Mutating a minibinder against a cysteine dioxygenase family protein

The target is a cysteine dioxygenase family protein from Pseudomonadota.

Target sequence: MSDQDYDLAQYVEDLRTITSEETDNKVILQRVSPLAKKFAASPGLIKDEYYACNVEQGYSLHLLHEDEDHGNAVFVIAWLPDHGTQAHNHKTWGVVVGMEGQEWETWWQRKDDGSTPGFAELELQTEHAVDPGQTSCVMPEDIHTVWNKTDAVSLSLHTYGKHINFTGRTEFDIAAKTEKTYVLAIE

Starting binder sequence: MRSRLRFTAEDYRALRALRRRYRELLASADPNTEEGRRAARRYRYVIRVYEEQLEERFRRENQ

Computed backbone of the complex, before any changes:
């Protein structure tokens, strides 16, 4: 008896089912997380081209799926050693699953009230490793930093309620205490 | 002349570190397994693509 692998088409169908049935982001995350973990472990998901990292960004987003309205976007992200993101939000729910190597995730708490355009003050909340098979979930306003502290390229699976270049998400400069729109080059 | 550097010292250091790391991964893999064959493909892809992107940046900046 052959086992049937959980593939992208099945994962996308499940994402669509869940998001058609649920409007509470916390419930969406609870239902999506185990499926994302299952899909991230699928044999044959990792392709050689995913290891192509953008040298200017230090990491690359490889789009696997995006619904017609930019909804339910799925990426594999590759991270160069000693590279990562600035602190940022997503303005949508998201599920991250480690696939290969280790990523370091730092969570930030916003301390200002958001009333001054372009200004933001963040405080370190917590940080932890994300190893292969481990998940990290974000609510729309959650702020985190992702960094590859290892000496090899790392990979993670990212699922978002909407393609992150179309959410109006923002990034933060902690030292300068600024906030601005955040978009990235997609592979 | 072939003496002019095309990339920054940091770029060359990063590339050298990647080459060393992936050579180590390849050397520890059994070449007769899928894991070993995958390691060889990854070595070629990571290094080659990294070099190609550095070359593309150089061409763009020196058009």
């Amino acid at each position: 008896m052959s086992d049937q692998d959980y593939d992208l088409a099945q994962y996308v169908e499940d994402l669509r089912t869940i998001t058609s049935e649920e409007t509470d982001n916390k419930v969406i995350l609870q239902r999506v997380s185990p499926l994302a973990k299952k899909f991230a472990a699928s044999p044959g998901l990792i392709k050689d081209e995913y290891y192509a990292c953008n040298v200017e960004q230090g990491y690359s987003l490889h789009l696997l799926h995006e619904d017609e309205d930019h909804g339910n976007a799925v990426f594999v992200i590759a991270w160069l050693p000693d590279h990562g993101t600035q602190a940022h939000n997503h303005k949508t729910w998201g599920v991250v699953v480690g696939m290969e190597g280790q990523e370091w995730e730092t969570w930030w708490q916003r301390k200002d009230d958001g009333s001054t355009p372009g200004f933001a003050e963040l405080e370190l909340q917590t940080e932890h490793a994300v190893d292969p098979g481990q998940t990290s979930c974000v609510m729309p306003e959650d702020i985190h930093t992702v960094w590859n502290k290892t000496d090899a390229v790392s990979l993670s699976l990212h699922t978002y309620g909407k393609h992150i270049n179309f959410t109006g998400r923002t990034e933060f400069d902690i030292a300068a205490k600024t906030e601005k729109t955040y978009v990235l080059a997609i592979e | 002349m072939r003496s002019r550097l095309r990339f920054t010292a940091e770029d060359y250091r990063a590339l050298r570190a990647l080459r060393r790391r992936y050579r180590e991964l390849l050397a520890s893999a059994d070449p007769n397994t899928e894991e070993g064959r995958r390691a060889a493909r990854r070595y070629r892809y990571v290094i080659r693509v990294y070099e190609e992107q550095l070359e593309e940046r150089f061409r763009r900046e020196n058009q």

Every structure and binding outcome here comes from computation, and nothing has been measured.

We begin with A14V, in the binder's first helix, where Ala14 makes no consistent contact with the target. Predicted affinity improves greatly, and this variant becomes the baseline. Val14 only grazes the target's Leu80, Pro81 and His83, but the binder's Ala17 now rests against Pro81 and Asp151, and its Tyr43 hydrogen-bonds to the backbone of Val153. Although Arg42 loses a salt bridge to the target's Glu100 and Val49 eases off Ala52, the slightly larger side chain probably seats the whole binder better.

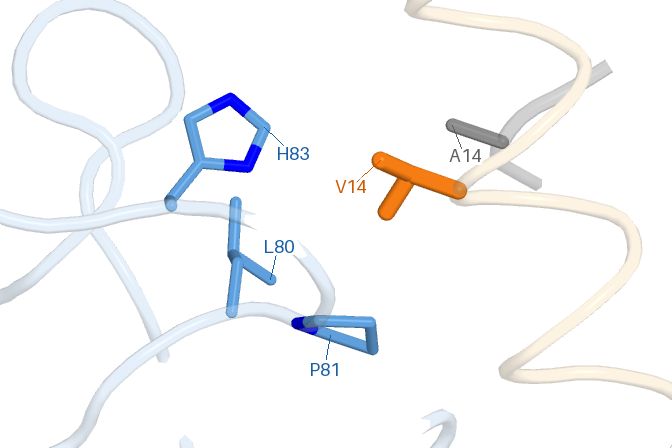
A14V beside the target's Leu80, Pro81 and His83, with the old side chain gray, the new one orange and target residues blue. Only one of the repeated predictions is pictured each time, with dashes for its possible hydrogen bonds; the text counts only contacts that most of the models share.

Next is R20I+R38Y+Y43P. Arg20 forms a salt bridge with the target's Asp151, while in the second helix Arg38 pairs with Asp48 and Tyr43 packs and hydrogen-bonds against Val153. Grafting these mutations onto the baseline sharply loosens its predicted grip. No reliable pose emerges. Proline within a helix is an obvious suspect, though two salt bridges are removed along with it.

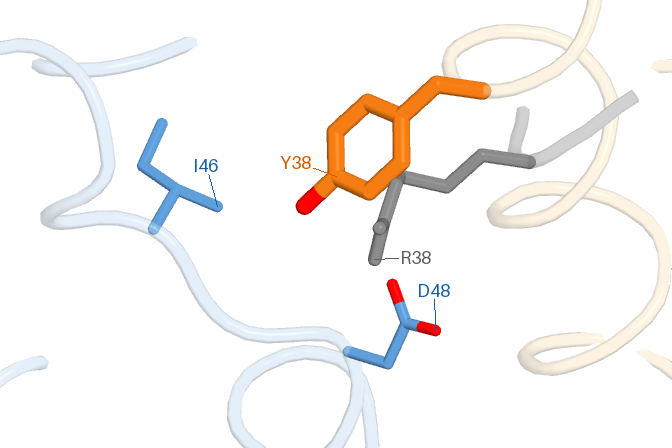
R38Y with the target's Ile46 and Asp48.

In R21K+Y45F+V49N, the original Arg21 and Tyr45 both lie against the target's Ala52 or Ala152, the arginine on Ala152 and the tyrosine on Ala52, which Val49 also brushes. Computed affinity goes up, and all three mutations enter the baseline. Lys21 keeps the Ala152 contact, Phe45 spreads across Asp48, Glu49 and Ala52, and Asn49 lightly touches Ala52 and Cys53. The ring's broader footprint may help, but this variant cannot divide the credit.

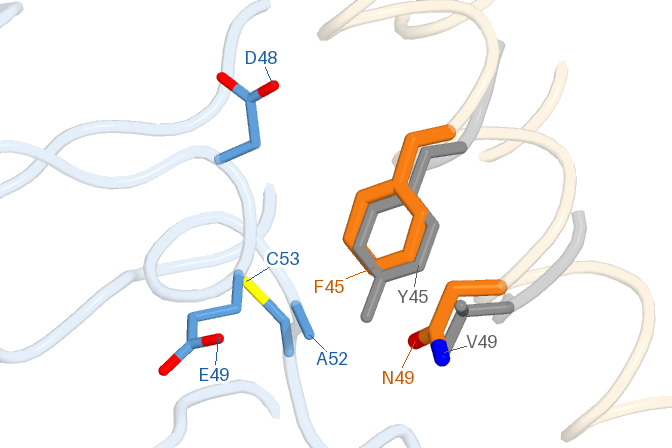
Y45F and V49N with the target's Asp48, Glu49, Ala52 and Cys53.

R38Y+R42E+Q53E alters three second-helix residues. Arg38 now just reaches the target's Asp48, Arg42 bridges to Asp48 and hydrogen-bonds and packs with Tyr51, and Gln53 lies on Val55, hydrogen-bonding to the backbone there and at Cys53. For predicted binding, the combination is highly detrimental, leaving no dependable pose. The new glutamates bring negative charge toward the target's Asp48 and Glu56, which could plausibly repel them.

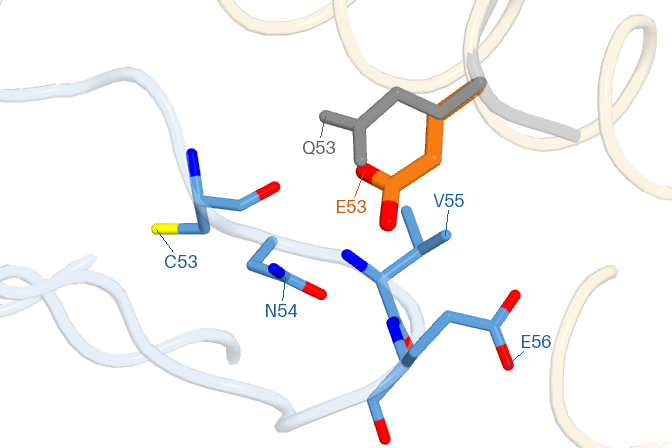
Q53E, overlaid on the earlier design's pose, with the target's Cys53, Asn54, Val55 and Glu56.

K21R restores arginine where the baseline's lysine packs against the target's Ala152. Predicted affinity worsens, so Lys21 stays. Arginine touches the same alanine, and the contacts offer no explanation, but the comparison suggests that lysine contributed to the earlier triple mutant's gain.

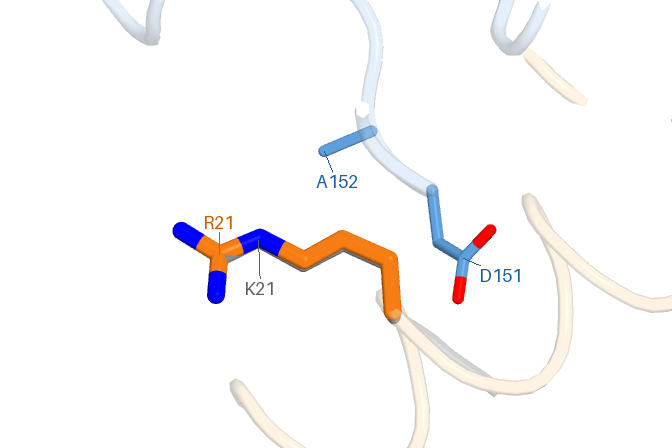
K21R with the target's Asp151 and Ala152.

L18E+N49H+Y50V replaces Leu18, which sits on the target's Pro81, Asn49, which skims Ala52 and Cys53, and Tyr50, which covers Val55 and Leu80. The modelled grip becomes much weaker, and the binder cannot be placed with confidence. Putting a carboxylate against a nonpolar proline ring may be costly, although the other two mutations could share the blame.

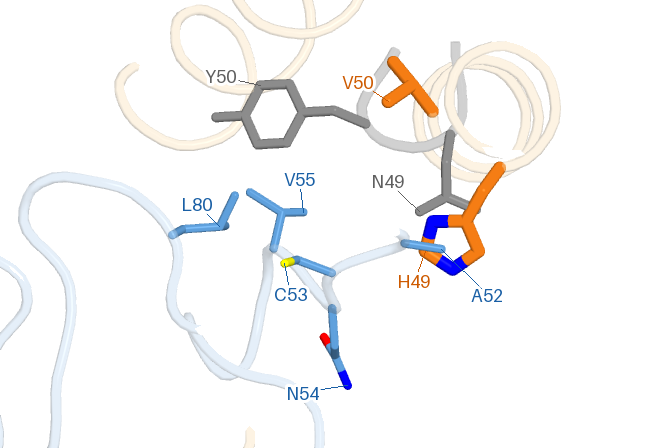
N49H and Y50V with the target's Ala52, Cys53, Asn54, Val55 and Leu80.

A17S+R20Y+F45E changes Ala17, against the target's Pro81 and Asp151, Arg20, paired with Asp151, and Phe45, lying across Asp48, Glu49 and Ala52. Computed affinity falls steeply, with no trustworthy pose. My guess is that Glu45 matters most, since it trades a broad ring for a negative charge beside two acidic target residues, but it is not tested alone.

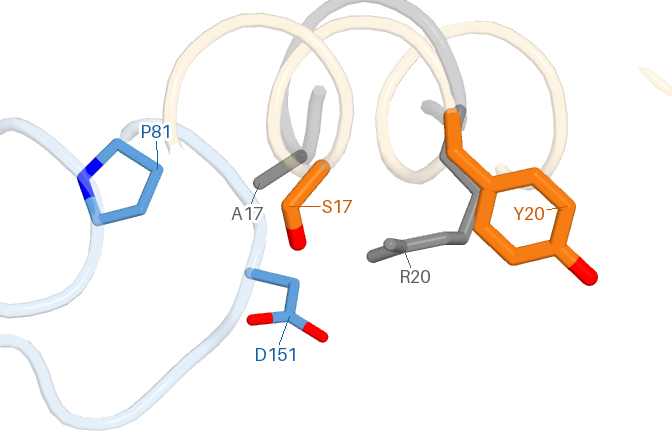
A17S and R20Y, overlaid on the earlier design's pose, with the target's Pro81 and Asp151.

Y50F removes just the hydroxyl from the ring that packs on the target's Val55 and Leu80. For predicted binding the mutation is essentially neutral, and the baseline keeps tyrosine. Phenylalanine makes the same two contacts, so the hydroxyl seems to add little against these nonpolar side chains.

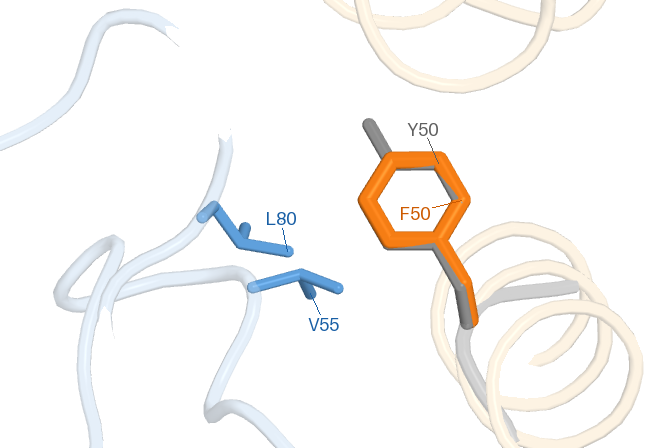
Y50F with the target's Val55 and Leu80.

R20Y+Y43L+N49Y revisits the Arg20 salt bridge to the target's Asp151, the hold of Tyr43 on Val153, and the light touch of Asn49 on Ala52 and Cys53. Predicted affinity is far worse, and the model settles on no convincing pose. Leucine cannot supply the side-chain hydrogen bond that Tyr43 makes, and a tyrosine at 49 may be too bulky, but these effects cannot be separated.

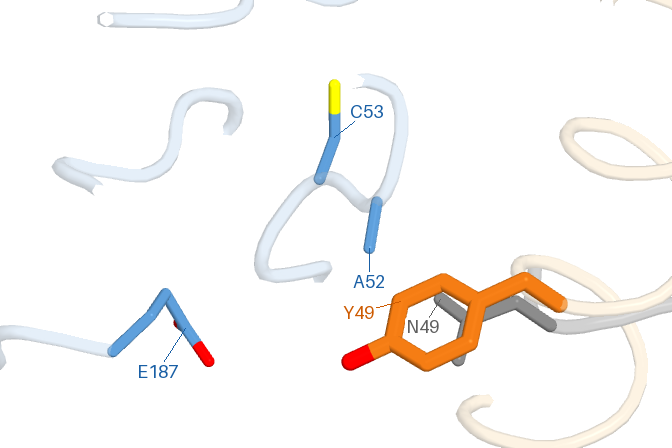
N49Y with the target's Ala52, Cys53 and Glu187.

Y50S takes away the whole ring that covers the target's Val55 and Leu80. Putting it into the baseline leaves the predicted grip about the same, and it is not carried forward. Serine hardly reaches either residue. However, the binder's Val14 now packs on Leu80, Arg41 bridges to Asp48, and Arg42 exchanges its hydrogen bond with Tyr51 for one to the Ile46 backbone. These adjustments may compensate for the missing ring.

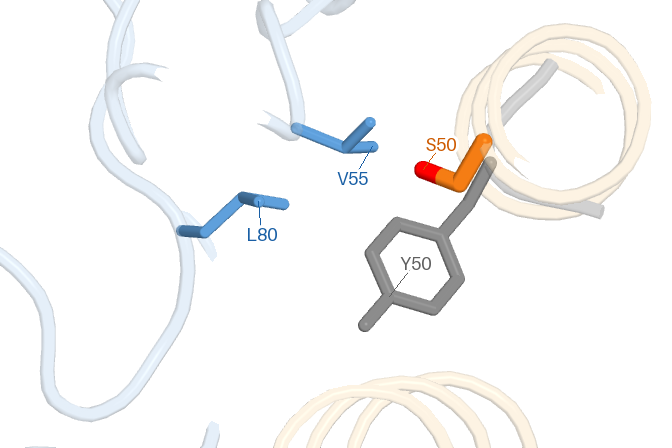
Y50S with the target's Val55 and Leu80.

In V14L+R42K+V46A, the outgoing Val14 grazes the target's Leu80, Pro81 and His83, Arg42 engages Asp48 and Tyr51, and Val46 packs on Tyr51. Computed affinity drops a long way. Leu14 packs more fully on Leu80 and Pro81, yet the binder's Ala17 loses Pro81 and Asp151. Lys42 and Ala46 both still touch Tyr51, but lysine makes neither of arginine's polar interactions. Perhaps leucine props the first helix away while the lost Asp48 salt bridge weakens the second.

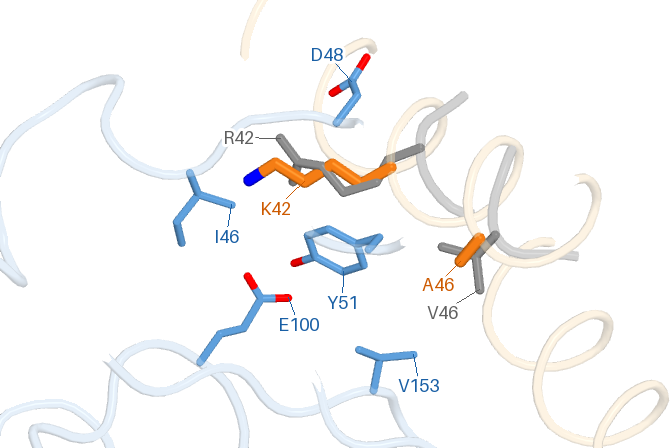
R42K and V46A with the target's Ile46, Asp48, Tyr51, Glu100 and Val153.

V14M+V46F+Q53A enlarges Val14, near the target's Leu80, Pro81 and His83, and Val46, on Tyr51, while trimming Gln53, which bonds to the Cys53 and Val55 backbone. Together they are strongly detrimental to predicted binding, and no pose is well defined. Alanine cannot replace glutamine's hydrogen bonds, and the two larger residues may crowd the interface.

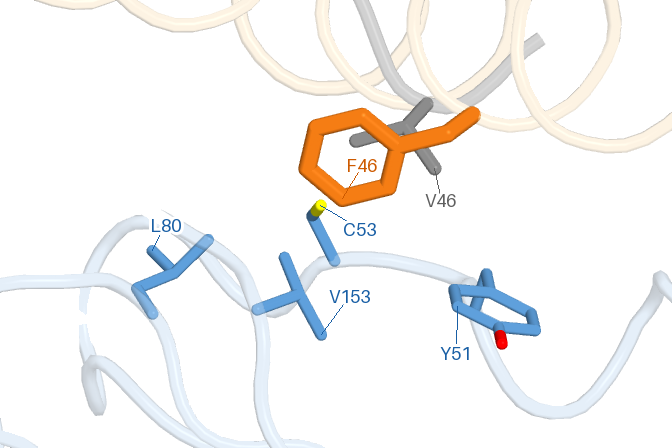
V46F with the target's Tyr51, Cys53, Leu80 and Val153.

R20Q+R42L+Y50Q removes the arginines paired with the target's Asp151 and Asp48, along with the ring on Val55 and Leu80. Predicted affinity worsens considerably. Gln20 finds no lasting partner, Leu42 retains only packing on Tyr51, and Gln50 touches Leu80 and hydrogen-bonds to the Cys53 backbone. The binder gains some packing through Val14, Leu18 and Lys21, but loses the Ala17 contacts and the Tyr43 hydrogen bond. The new interactions apparently do not make up for those lost.

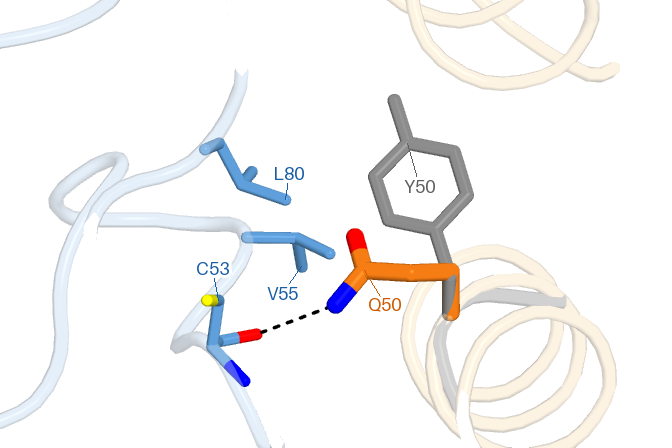
Y50Q with the target's Cys53, Val55 and Leu80.

A17R+F45R+N49M puts long side chains in place of Ala17, on the target's Pro81 and Asp151, Phe45, on Asp48, Glu49 and Ala52, and Asn49, near Ala52 and Cys53. Adding them to the baseline loosens its predicted grip. Locally they look attractive: Arg17 bridges to Asp151 and bonds to the Lys149 and Thr150 backbone, Arg45 pairs with Asp48, and Met49 packs on Asp48 and Tyr51. But the binder's Glu24 now approaches the like-charged Asp151, Tyr43 shifts its packing from Val153 to Ala152, and Gln53 loses its bond to Val55. Those costs, with the loss of the ring, may outweigh the new salt bridges.

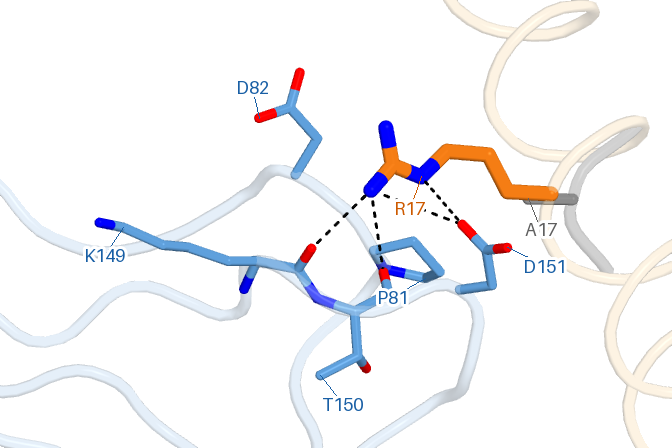
A17R with the target's Pro81, Asp82, Lys149, Thr150 and Asp151.

Q53M changes only the glutamine that packs on the target's Val55 and hydrogen-bonds to the Cys53 and Val55 backbone. Computed affinity is sharply down. Methionine preserves the packing but makes neither bond. Elsewhere, the binder's Ala17 leaves Pro81, Phe45 leaves Ala52 and Arg42 loses its bond to Tyr51, despite new contacts from Arg42 to Ile46 and from Val46 to Val153. This single mutation is good evidence that the glutamine amide helps hold the binder in register.

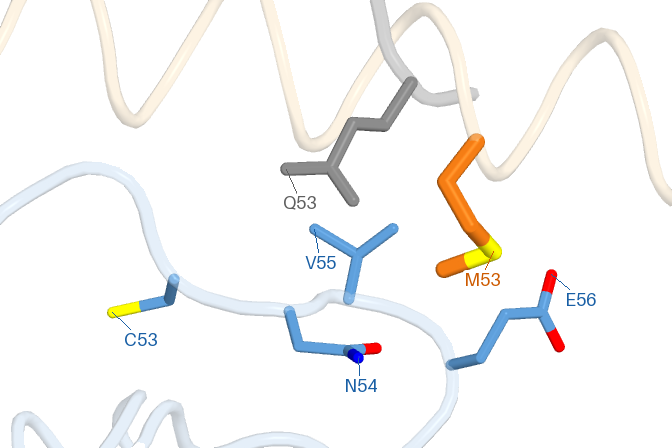
Q53M with the target's Cys53, Asn54, Val55 and Glu56.

L18I+R20N+Y43R replaces the residues that meet the target's Pro81, Asp151 and Val153, respectively. For predicted binding, this set is very unfavorable. Ile18 still packs on Pro81, but Asn20 and Arg43 make no persistent contact, and the binder's Ala17 slips off Pro81. Lys21 gains packing on Asp151, and Arg41 and Arg42 gain salt bridges to Asp48 and Glu100, seemingly without compensating. Losing Tyr43 is a plausible cause, though it is not isolated.

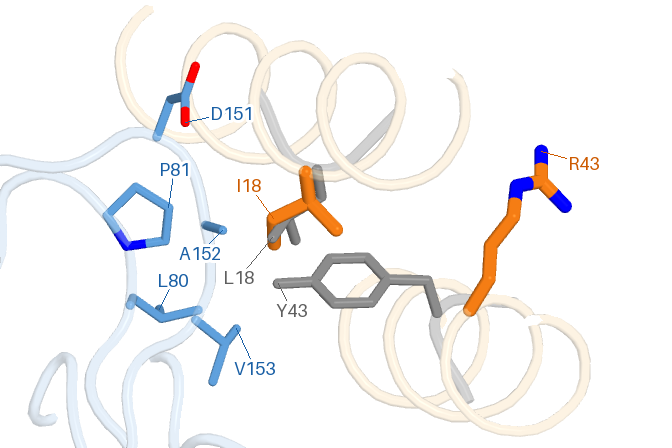
L18I and Y43R with the target's Leu80, Pro81, Asp151, Ala152 and Val153.

R20A+A40V+Y50F changes Arg20, paired with the target's Asp151, Ala40, which has no regular target contact, and Tyr50, on Val55 and Leu80. Predicted affinity improves, and this variant becomes the baseline. Neither Ala20 nor Val40 engages the target, while Phe50 keeps the ring's packing. Arg41 gains a salt bridge to the target's Asp48, Arg42 packs and bonds with Ile46 while giving up its Tyr51 hydrogen bond, and Arg60 releases Glu56. Since Y50F alone was neutral, the gain probably involves the other mutations, perhaps through helix stability or positioning. The Arg20 salt bridge is evidently dispensable here, so its loss need not explain the earlier setbacks.

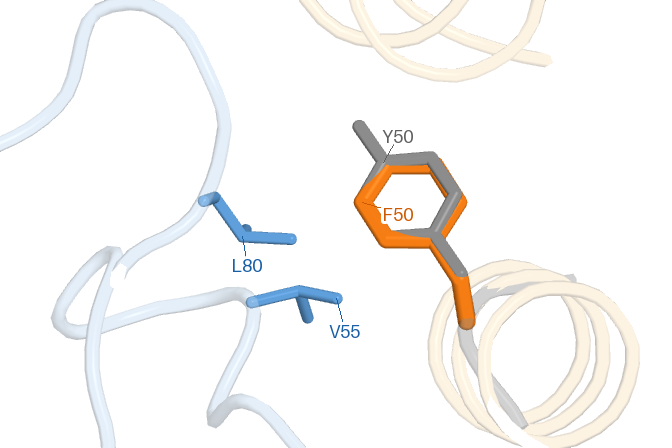
Y50F with the target's Val55 and Leu80.

That variant is the best overall, carrying A14V+R20A+R21K+A40V+Y45F+V49N+Y50F. It has a confidently modelled interface and is predicted to bind far better than the starting design.

Final binder sequence: MRSRLRFTAEDYRVLRALRAKYRELLASADPNTEEGRRAVRRYRFVIRNFEEQLEERFRRENQ

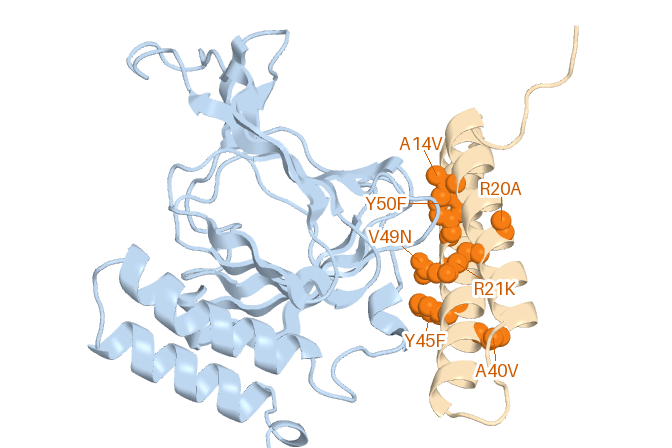
The final complex, with the target pale blue, the binder pale orange and side chains that differ from the start as orange spheres.

Against this target, the predictions favor a binder whose second helix follows the stretch from Ile46 to Glu56 while its first rests on Pro81, Asp151 and Ala152. The clearest preferences, each tested singly, are glutamine at binder position 53 to hydrogen-bond with the target's backbone, valine over alanine at 14, and lysine over arginine at 21.

With less direct support, they favor arginines at 41 and 42 facing the target's Asp48, tyrosine at 43 for the Val153 backbone, and phenylalanine at 45 over Asp48 to Ala52. Small or moderate nonpolar residues suit the close packing, with Ala17 and Leu18 on the target's Pro81 and Val46 on Tyr51. Around the edges, the best design also places Glu10 on the target's His83, Asn49 on Ala52, Leu54 on Val55 and Arg57 against Glu56. Position 50 tolerates tyrosine, phenylalanine or serine, and position 20 needs no charge.

The predictions argue against losing the Gln53 amide and, from combined mutations only, against acidic residues near the target's acidic patch, proline within the second helix, and extra bulk at 14, 17, 46 or 49. An added salt bridge or closer local packing seems to be worth little if it unseats the rest of the interface.